# Reshaping a nanobody against a Methyloversatilis HMA domain

A proline sits where a loop turns into a helix on our target, an HMA domain-containing protein from Methyloversatilis. The binder is a nanobody, numbered sequentially along its chain. Every structure and outcome here is computed, with predicted complexes judged at their interface, and nothing is measured.

Target sequence: MNGPLPADVSGGTAETVVHSRIRIVGLNCPKCVVGLQATLEALPGVRQVAIHVEHGDVDVEHLQACDRERLFDAIEQAGYDAV

Starting nanobody: QVQLQESGGGLVQPGGSLRLSCIASGRTDSIYAMGWFRQVPGKERTFVSGIIWDDGGTYYVNSVKGRFTISRDRAKNTVYLQMNSLKPEDTAVYYCAAYLKEERAWYWGQGTQVTVSS

Backbone model:
Amino acid sequence: MNGPLPADVSGGTAETVVHSRIRIVGLNCPKCVVGLQATLEALPGVRQVAIHVEHGDVDVEHLQACDRERLFDAIEQAGYDAV
Amino acid sequence: QVQLQESGGGLVQPGGSLRLSCIASGRTDSIYAMGWFRQVPGKERTFVSGIIWDDGGTYYVNSVKGRFTISRDRAKNTVYLQMNSLKPEDTAVYYCAAYLKEERAWYWGQGTQVTVSS
């Protein structure tokens, strides 16, 4: 249990920038792309969103406090399936 | 079939401007949307800006909002990207893209290099 979030939240861990690559089922059409782009960019802690239509995935640069569960929840609330 | 030809790339200093153009030819009556993607070496093409062809709705990634403006001239089957306040991070090959609704597919130009450097 070394390095858990509570011990490091005071300045380091929650502000740490991470990259997540997430597959999105059916990510192809222009409105799907722009809708997903806007949804993820609106999340607190998301810094950059890079959508790859050719591979159906997204790279998200985000603070560790905005974890993968928050990213997945936002994607699914927007009507897409994340895997 | 649709063919896309980009122009307007080049070398510019930080803070400078460039205007990209993309002319579509062939089966242009099937175009649903046009836009721009960009690619740096070793990475995949990523969305930058798009325009829905019929209603003119425009879209941008946050990193370019307020600096880039997409527009179209439907009579010329041309889409434009006005890029102002350019940053080194904008350096990439820019690809014109068209989405044809019946084919549910994106079509790509050959790309034009934009380099922002001192």

That proline is the target's Pro30, preceded by Asn28 and Cys29 and followed along the helix by Val33 and Val34. The nanobody's CDR loops gather here, while its framework covers the neighbouring strands. Each step compares one substitution with the parent sequence, the best design so far.

## Step 1: tyrosine 59 to lysine

Carrying lysine at position 59, the nanobody is probably a much weaker binder than the parent sequence. Tyr59, in CDR2, rests against the target's Val34, and with lysine no reliable complex emerges. A flexible, charged chain is likely a poor partner for this hydrophobic spot.

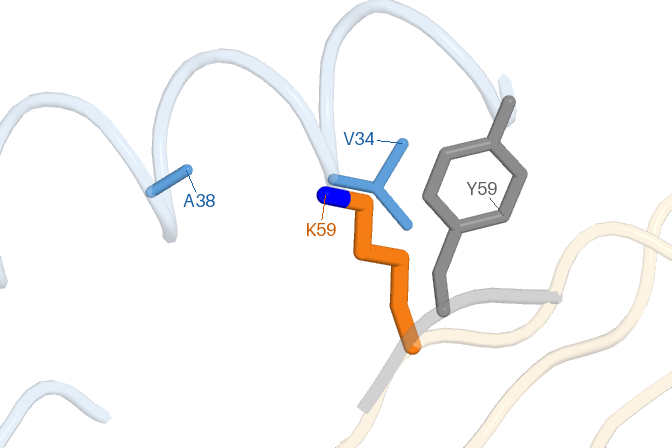
Tyrosine 59 to lysine near the target's Val34 and Ala38, with the old side chain gray, the new one orange and target residues blue. In every panel, a dashed line is a polar contact in that particular model; the text goes by what most predictions agree on, which may be fewer bonds.

## Step 2: tryptophan 106 to methionine

Introduced into CDR3, methionine 106 is a large setback for predicted binding. Trp106 hydrogen-bonds to the target's Asn28, including its backbone, and lies against Pro30 and Val53. Methionine offers neither a broad ring nor a side-chain hydrogen-bond donor, which may be why the binder's placement becomes uncertain.

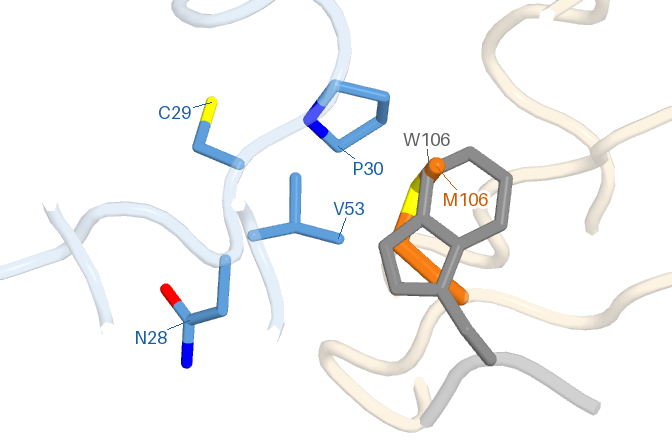
Tryptophan 106 to methionine beside the target's Asn28, Cys29, Pro30 and Val53.

## Step 3: tyrosine 99 to leucine

With leucine at position 99, predicted affinity falls sharply. Tyr99, in CDR3, spans the target's Asn28, Cys29 and Pro30, whereas the variant yields no trustworthy arrangement. Hydrophobic bulk alone seems insufficient here.

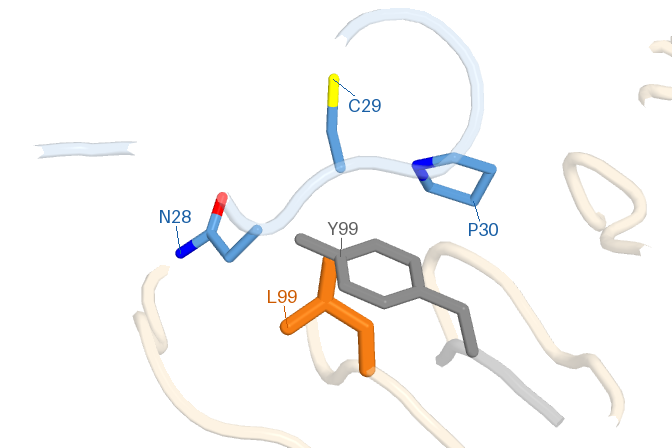
Tyrosine 99 to leucine beside the target's Asn28, Cys29 and Pro30.

## Step 4: tryptophan 106 to alanine

With alanine 106, the nanobody probably binds far more weakly. A methyl group can hardly bridge the target's Pro30 and Val53 as tryptophan does, and it cannot hydrogen-bond to Asn28. Again the model cannot settle on a complex.

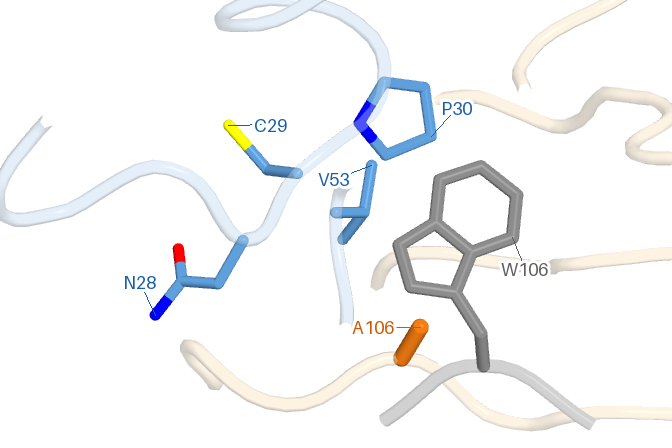
Tryptophan 106 to alanine near the target's Asn28, Cys29, Pro30 and Val53.

## Step 5: arginine 104 to asparagine

Asparagine at CDR3 position 104 is a major setback for modelled binding. Arg104 makes a backbone hydrogen bond with the target's Asn28, and asparagine still hydrogen-bonds to that residue. The contacts do not explain so large a loss.

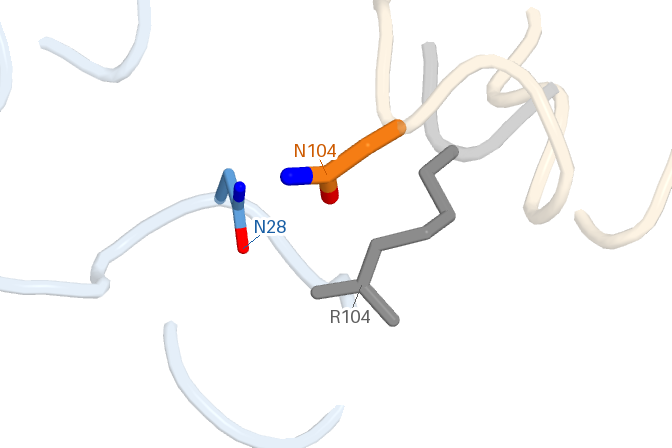
Arginine 104 to asparagine beside the target's Asn28.

## Step 6: tyrosine 99 to glutamine

Computed affinity drops steeply with glutamine 99, and no dependable complex remains. Glutamine is polar but lacks the flat ring that tyrosine lays over the target's Asn28 to Pro30. Polarity alone appears insufficient too.

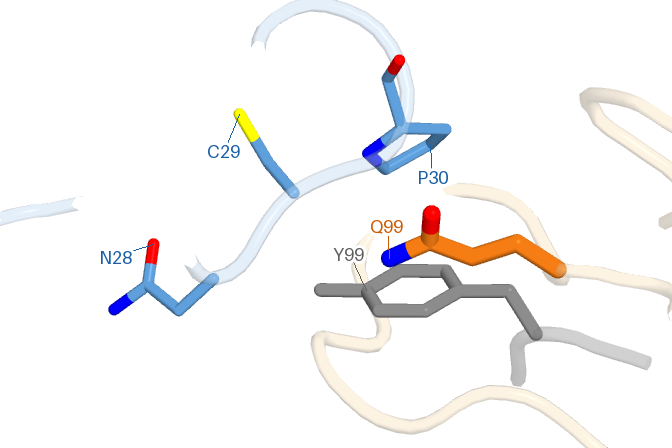
Tyrosine 99 to glutamine beside the target's Asn28, Cys29 and Pro30.

## Step 7: tyrosine 99 to phenylalanine

Carrying phenylalanine 99, the binder is probably much weaker than the parent sequence. The ring that covers the target's Asn28 to Pro30 is retained, yet the model cannot place the binder reliably. This points to the missing hydroxyl, although Tyr99 shows no hydrogen bond to the target in the starting complex.

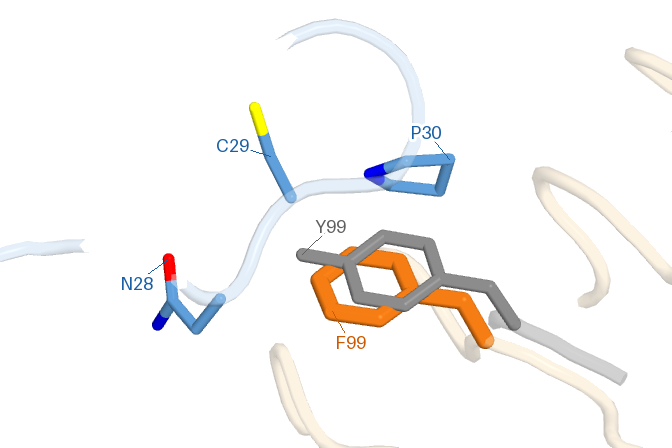
Tyrosine 99 to phenylalanine beside the target's Asn28, Cys29 and Pro30.

## Step 8: tyrosine 59 to histidine

Introduced at position 59, histidine improves predicted binding and joins the parent sequence. Like tyrosine, it leans on the target's Val34, while the binder's Phe47 loses its contact there. Set beside lysine, this suggests that Val34 prefers a ring, though the contacts leave histidine's advantage unexplained.

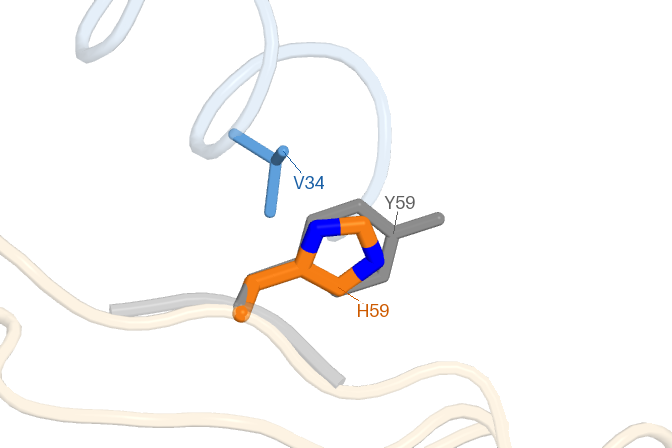
Tyrosine 59 to histidine beside the target's Val34.

## Step 9: arginine 104 to serine

Predicted affinity goes down with serine 104, although the backbone hydrogen bond to the target's Asn28 survives. The binder's Trp106 gains a hydrogen bond to Asn28, but Tyr99 loses one that it makes in the current parent sequence. Since both shorter replacements fare worse, arginine may help organize CDR3.

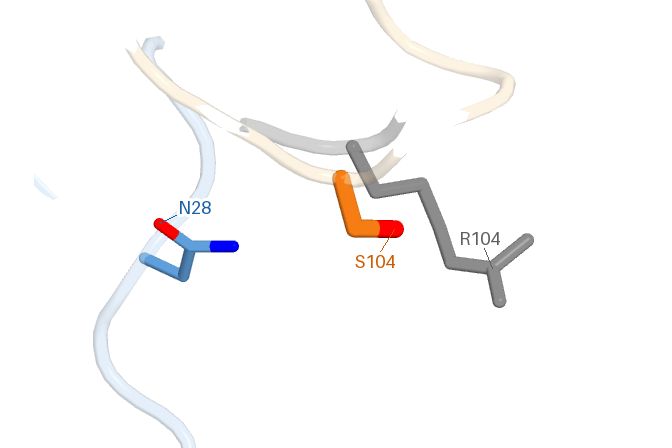
Arginine 104 to serine beside the target's Asn28.

## Step 10: alanine 33 to proline

With proline at CDR1 position 33, the nanobody is probably a far weaker binder. Proline touches the target's Pro30 as alanine does, but the binder's Tyr32 loses that contact and Tyr99 loses its hydrogen bond to Asn28. Proline's constrained backbone may distort the loop.

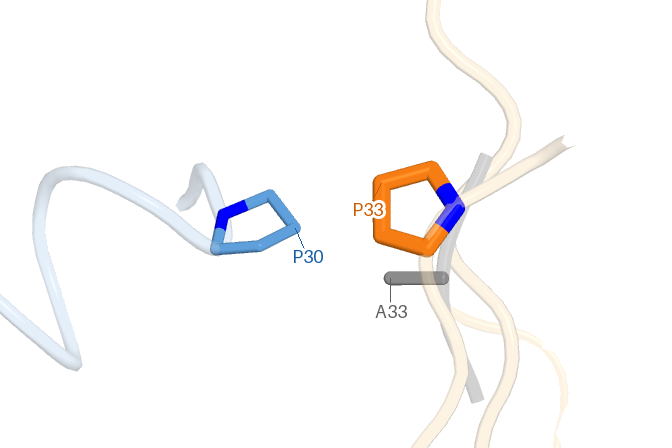
Alanine 33 to proline beside the target's Pro30.

## Step 11: isoleucine 52 to valine

Valine at CDR2 position 52 is a setback for computed binding. Ile52 only grazes the target's Pro30, and valine, one carbon shorter, makes no lasting contact. The hydrogen bond from the binder's Tyr99 to Asn28 also disappears, so the extra reach may help seat the nanobody.

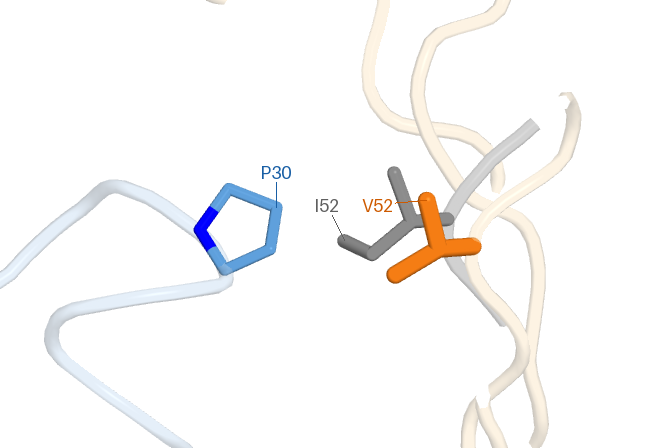
Isoleucine 52 to valine near the target's Pro30.

## Step 12: tyrosine 99 to glycine

Modelled affinity plunges with glycine 99, leaving no credible complex. Removing the side chain gives up tyrosine's cover over the target's Asn28 to Pro30, and presumably its hydrogen bond to Asn28. Glycine may also loosen CDR3.

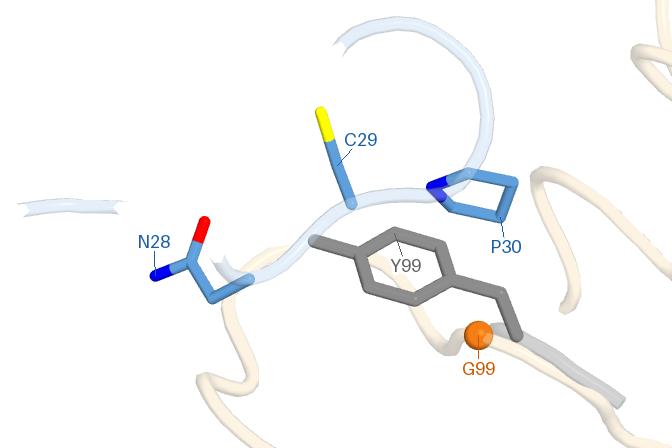
Tyrosine 99 to glycine near the target's Asn28, Cys29 and Pro30.

## Step 13: alanine 33 to tyrosine

Carrying tyrosine 33, the nanobody probably binds about as well as the parent sequence, which stays unchanged. Both residues touch the target's Pro30. There is apparently room for a ring, but it finds no new partner.

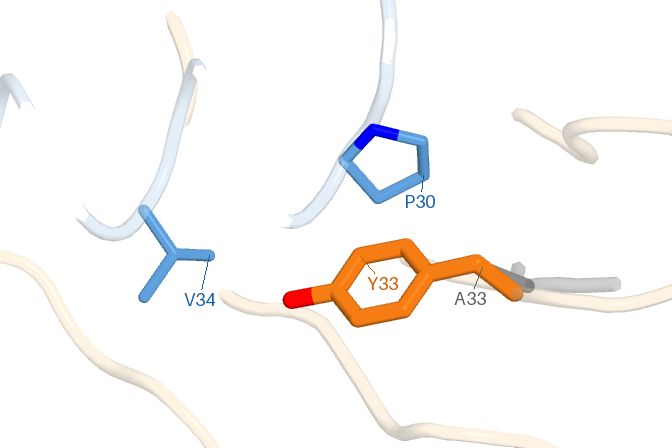
Alanine 33 to tyrosine near the target's Pro30 and Val34.

## Step 14: tyrosine 32 to leucine

Introduced into CDR1, leucine 32 is neutral for predicted binding and is not kept. Tyrosine's contact with the target's Pro30 is lost. Meanwhile, the binder's Ile52 settles against Pro30 and Phe47 against Val34 and Gln37, which may compensate.

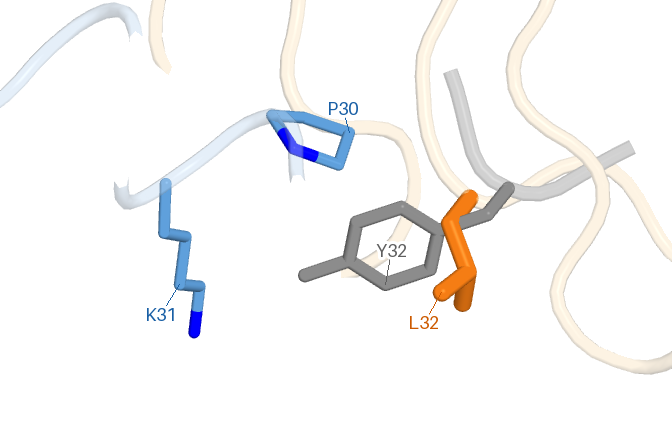
Tyrosine 32 to leucine near the target's Pro30 and Lys31.

## Step 15: threonine 58 to proline

Predicted affinity rises with proline 58, which is carried forward. Neither residue at this CDR2 position makes steady contact with the target, but the binder's Ile52 now nestles against Pro30, Lys31 and Val34. Proline plausibly stiffens the loop in a shape that presents Ile52 to the helix.

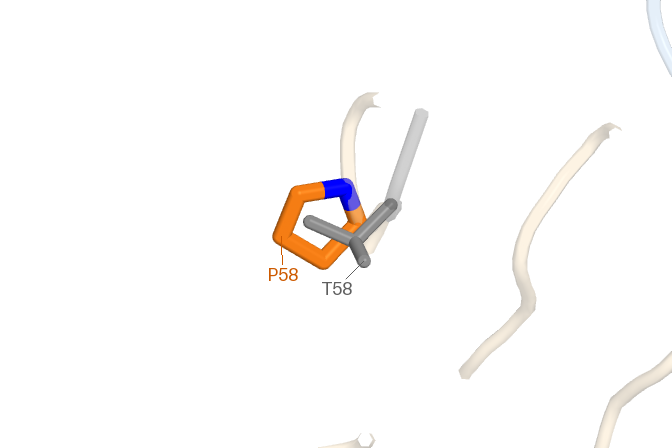
Threonine 58 to proline, with no target residue close enough to be drawn.

## Step 16: alanine 33 to valine

With valine 33, the binder is probably far weaker than the parent sequence. Alanine's fit against the target's Pro30 gives way to an uncertain complex. Size alone is an unlikely cause, since tyrosine is tolerated, albeit in an earlier parent sequence. Valine and proline both put bulk close to the backbone, which may be the problem.

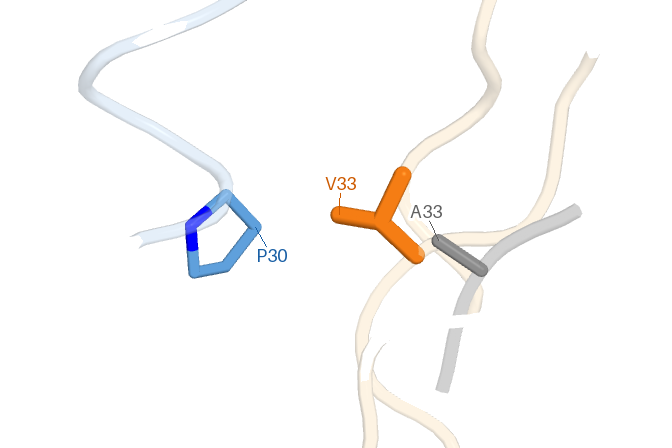
Alanine 33 to valine beside the target's Pro30.

## Step 17: tryptophan 106 to methionine

Introduced into the current parent sequence, methionine 106 is again a severe setback for predicted binding. Trp106 here hydrogen-bonds to the backbone of the target's Asn28 and touches Pro30 and Val53. Without it no convincing complex forms, so the CDR2 gains do not appear to cover its loss.

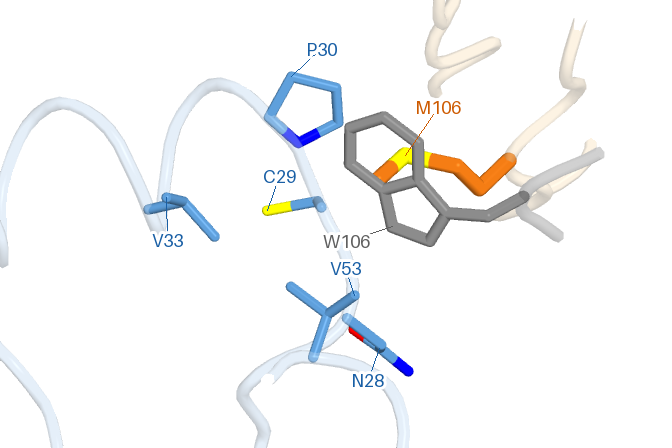
Tryptophan 106 to methionine near the target's Asn28, Cys29, Pro30, Val33 and Val53.

## The resulting design

The best design carries tyrosine 59 to histidine and threonine 58 to proline. It is predicted to bind far better than the starting nanobody, and its interface is modelled with confidence.

Final nanobody: QVQLQESGGGLVQPGGSLRLSCIASGRTDSIYAMGWFRQVPGKERTFVSGIIWDDGGPHYVNSVKGRFTISRDRAKNTVYLQMNSLKPEDTAVYYCAAYLKEERAWYWGQGTQVTVSS

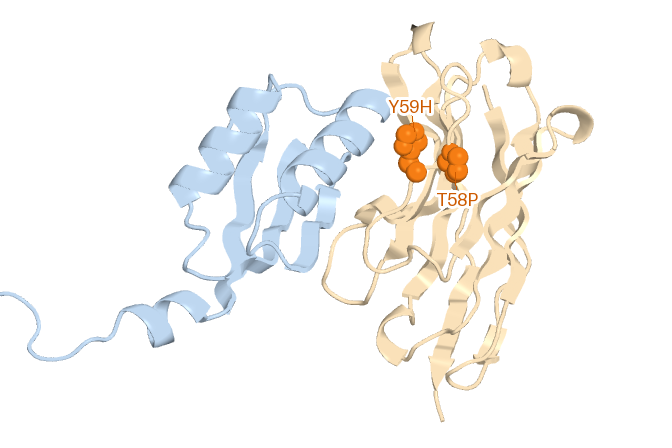
The whole final complex, with the target pale blue, the binder pale orange and the substituted side chains, Pro58 and His59, as orange spheres.

## What this target wants from a binder

At the target's Asn28 to Pro30, the predictions favor aromatic side chains that can also hydrogen-bond, namely the binder's Tyr99 and Trp106, with Arg104 alongside. Along the helix, they favor a ring at binder position 59, histidine over tyrosine, against the target's Val34. They also favor the reach of Ile52, apparently supported by Pro58. Binder position 33 accepts alanine or tyrosine, and position 32 tolerates leucine.

Other contacts in the final model go untested. The binder's Glu44, Arg45 and Asp54 form salt bridges with the target's Arg21, Glu54 and Lys31, respectively. Its Phe37 and Trp108 cover the target's Val53, and Phe47 covers Val33 and Val34.

The predictions argue against lysine at binder position 59, proline or valine at 33, and shorter side chains at 52 or 104. Above all, they argue against replacing Tyr99 or Trp106, where even the loss of tyrosine's hydroxyl is costly.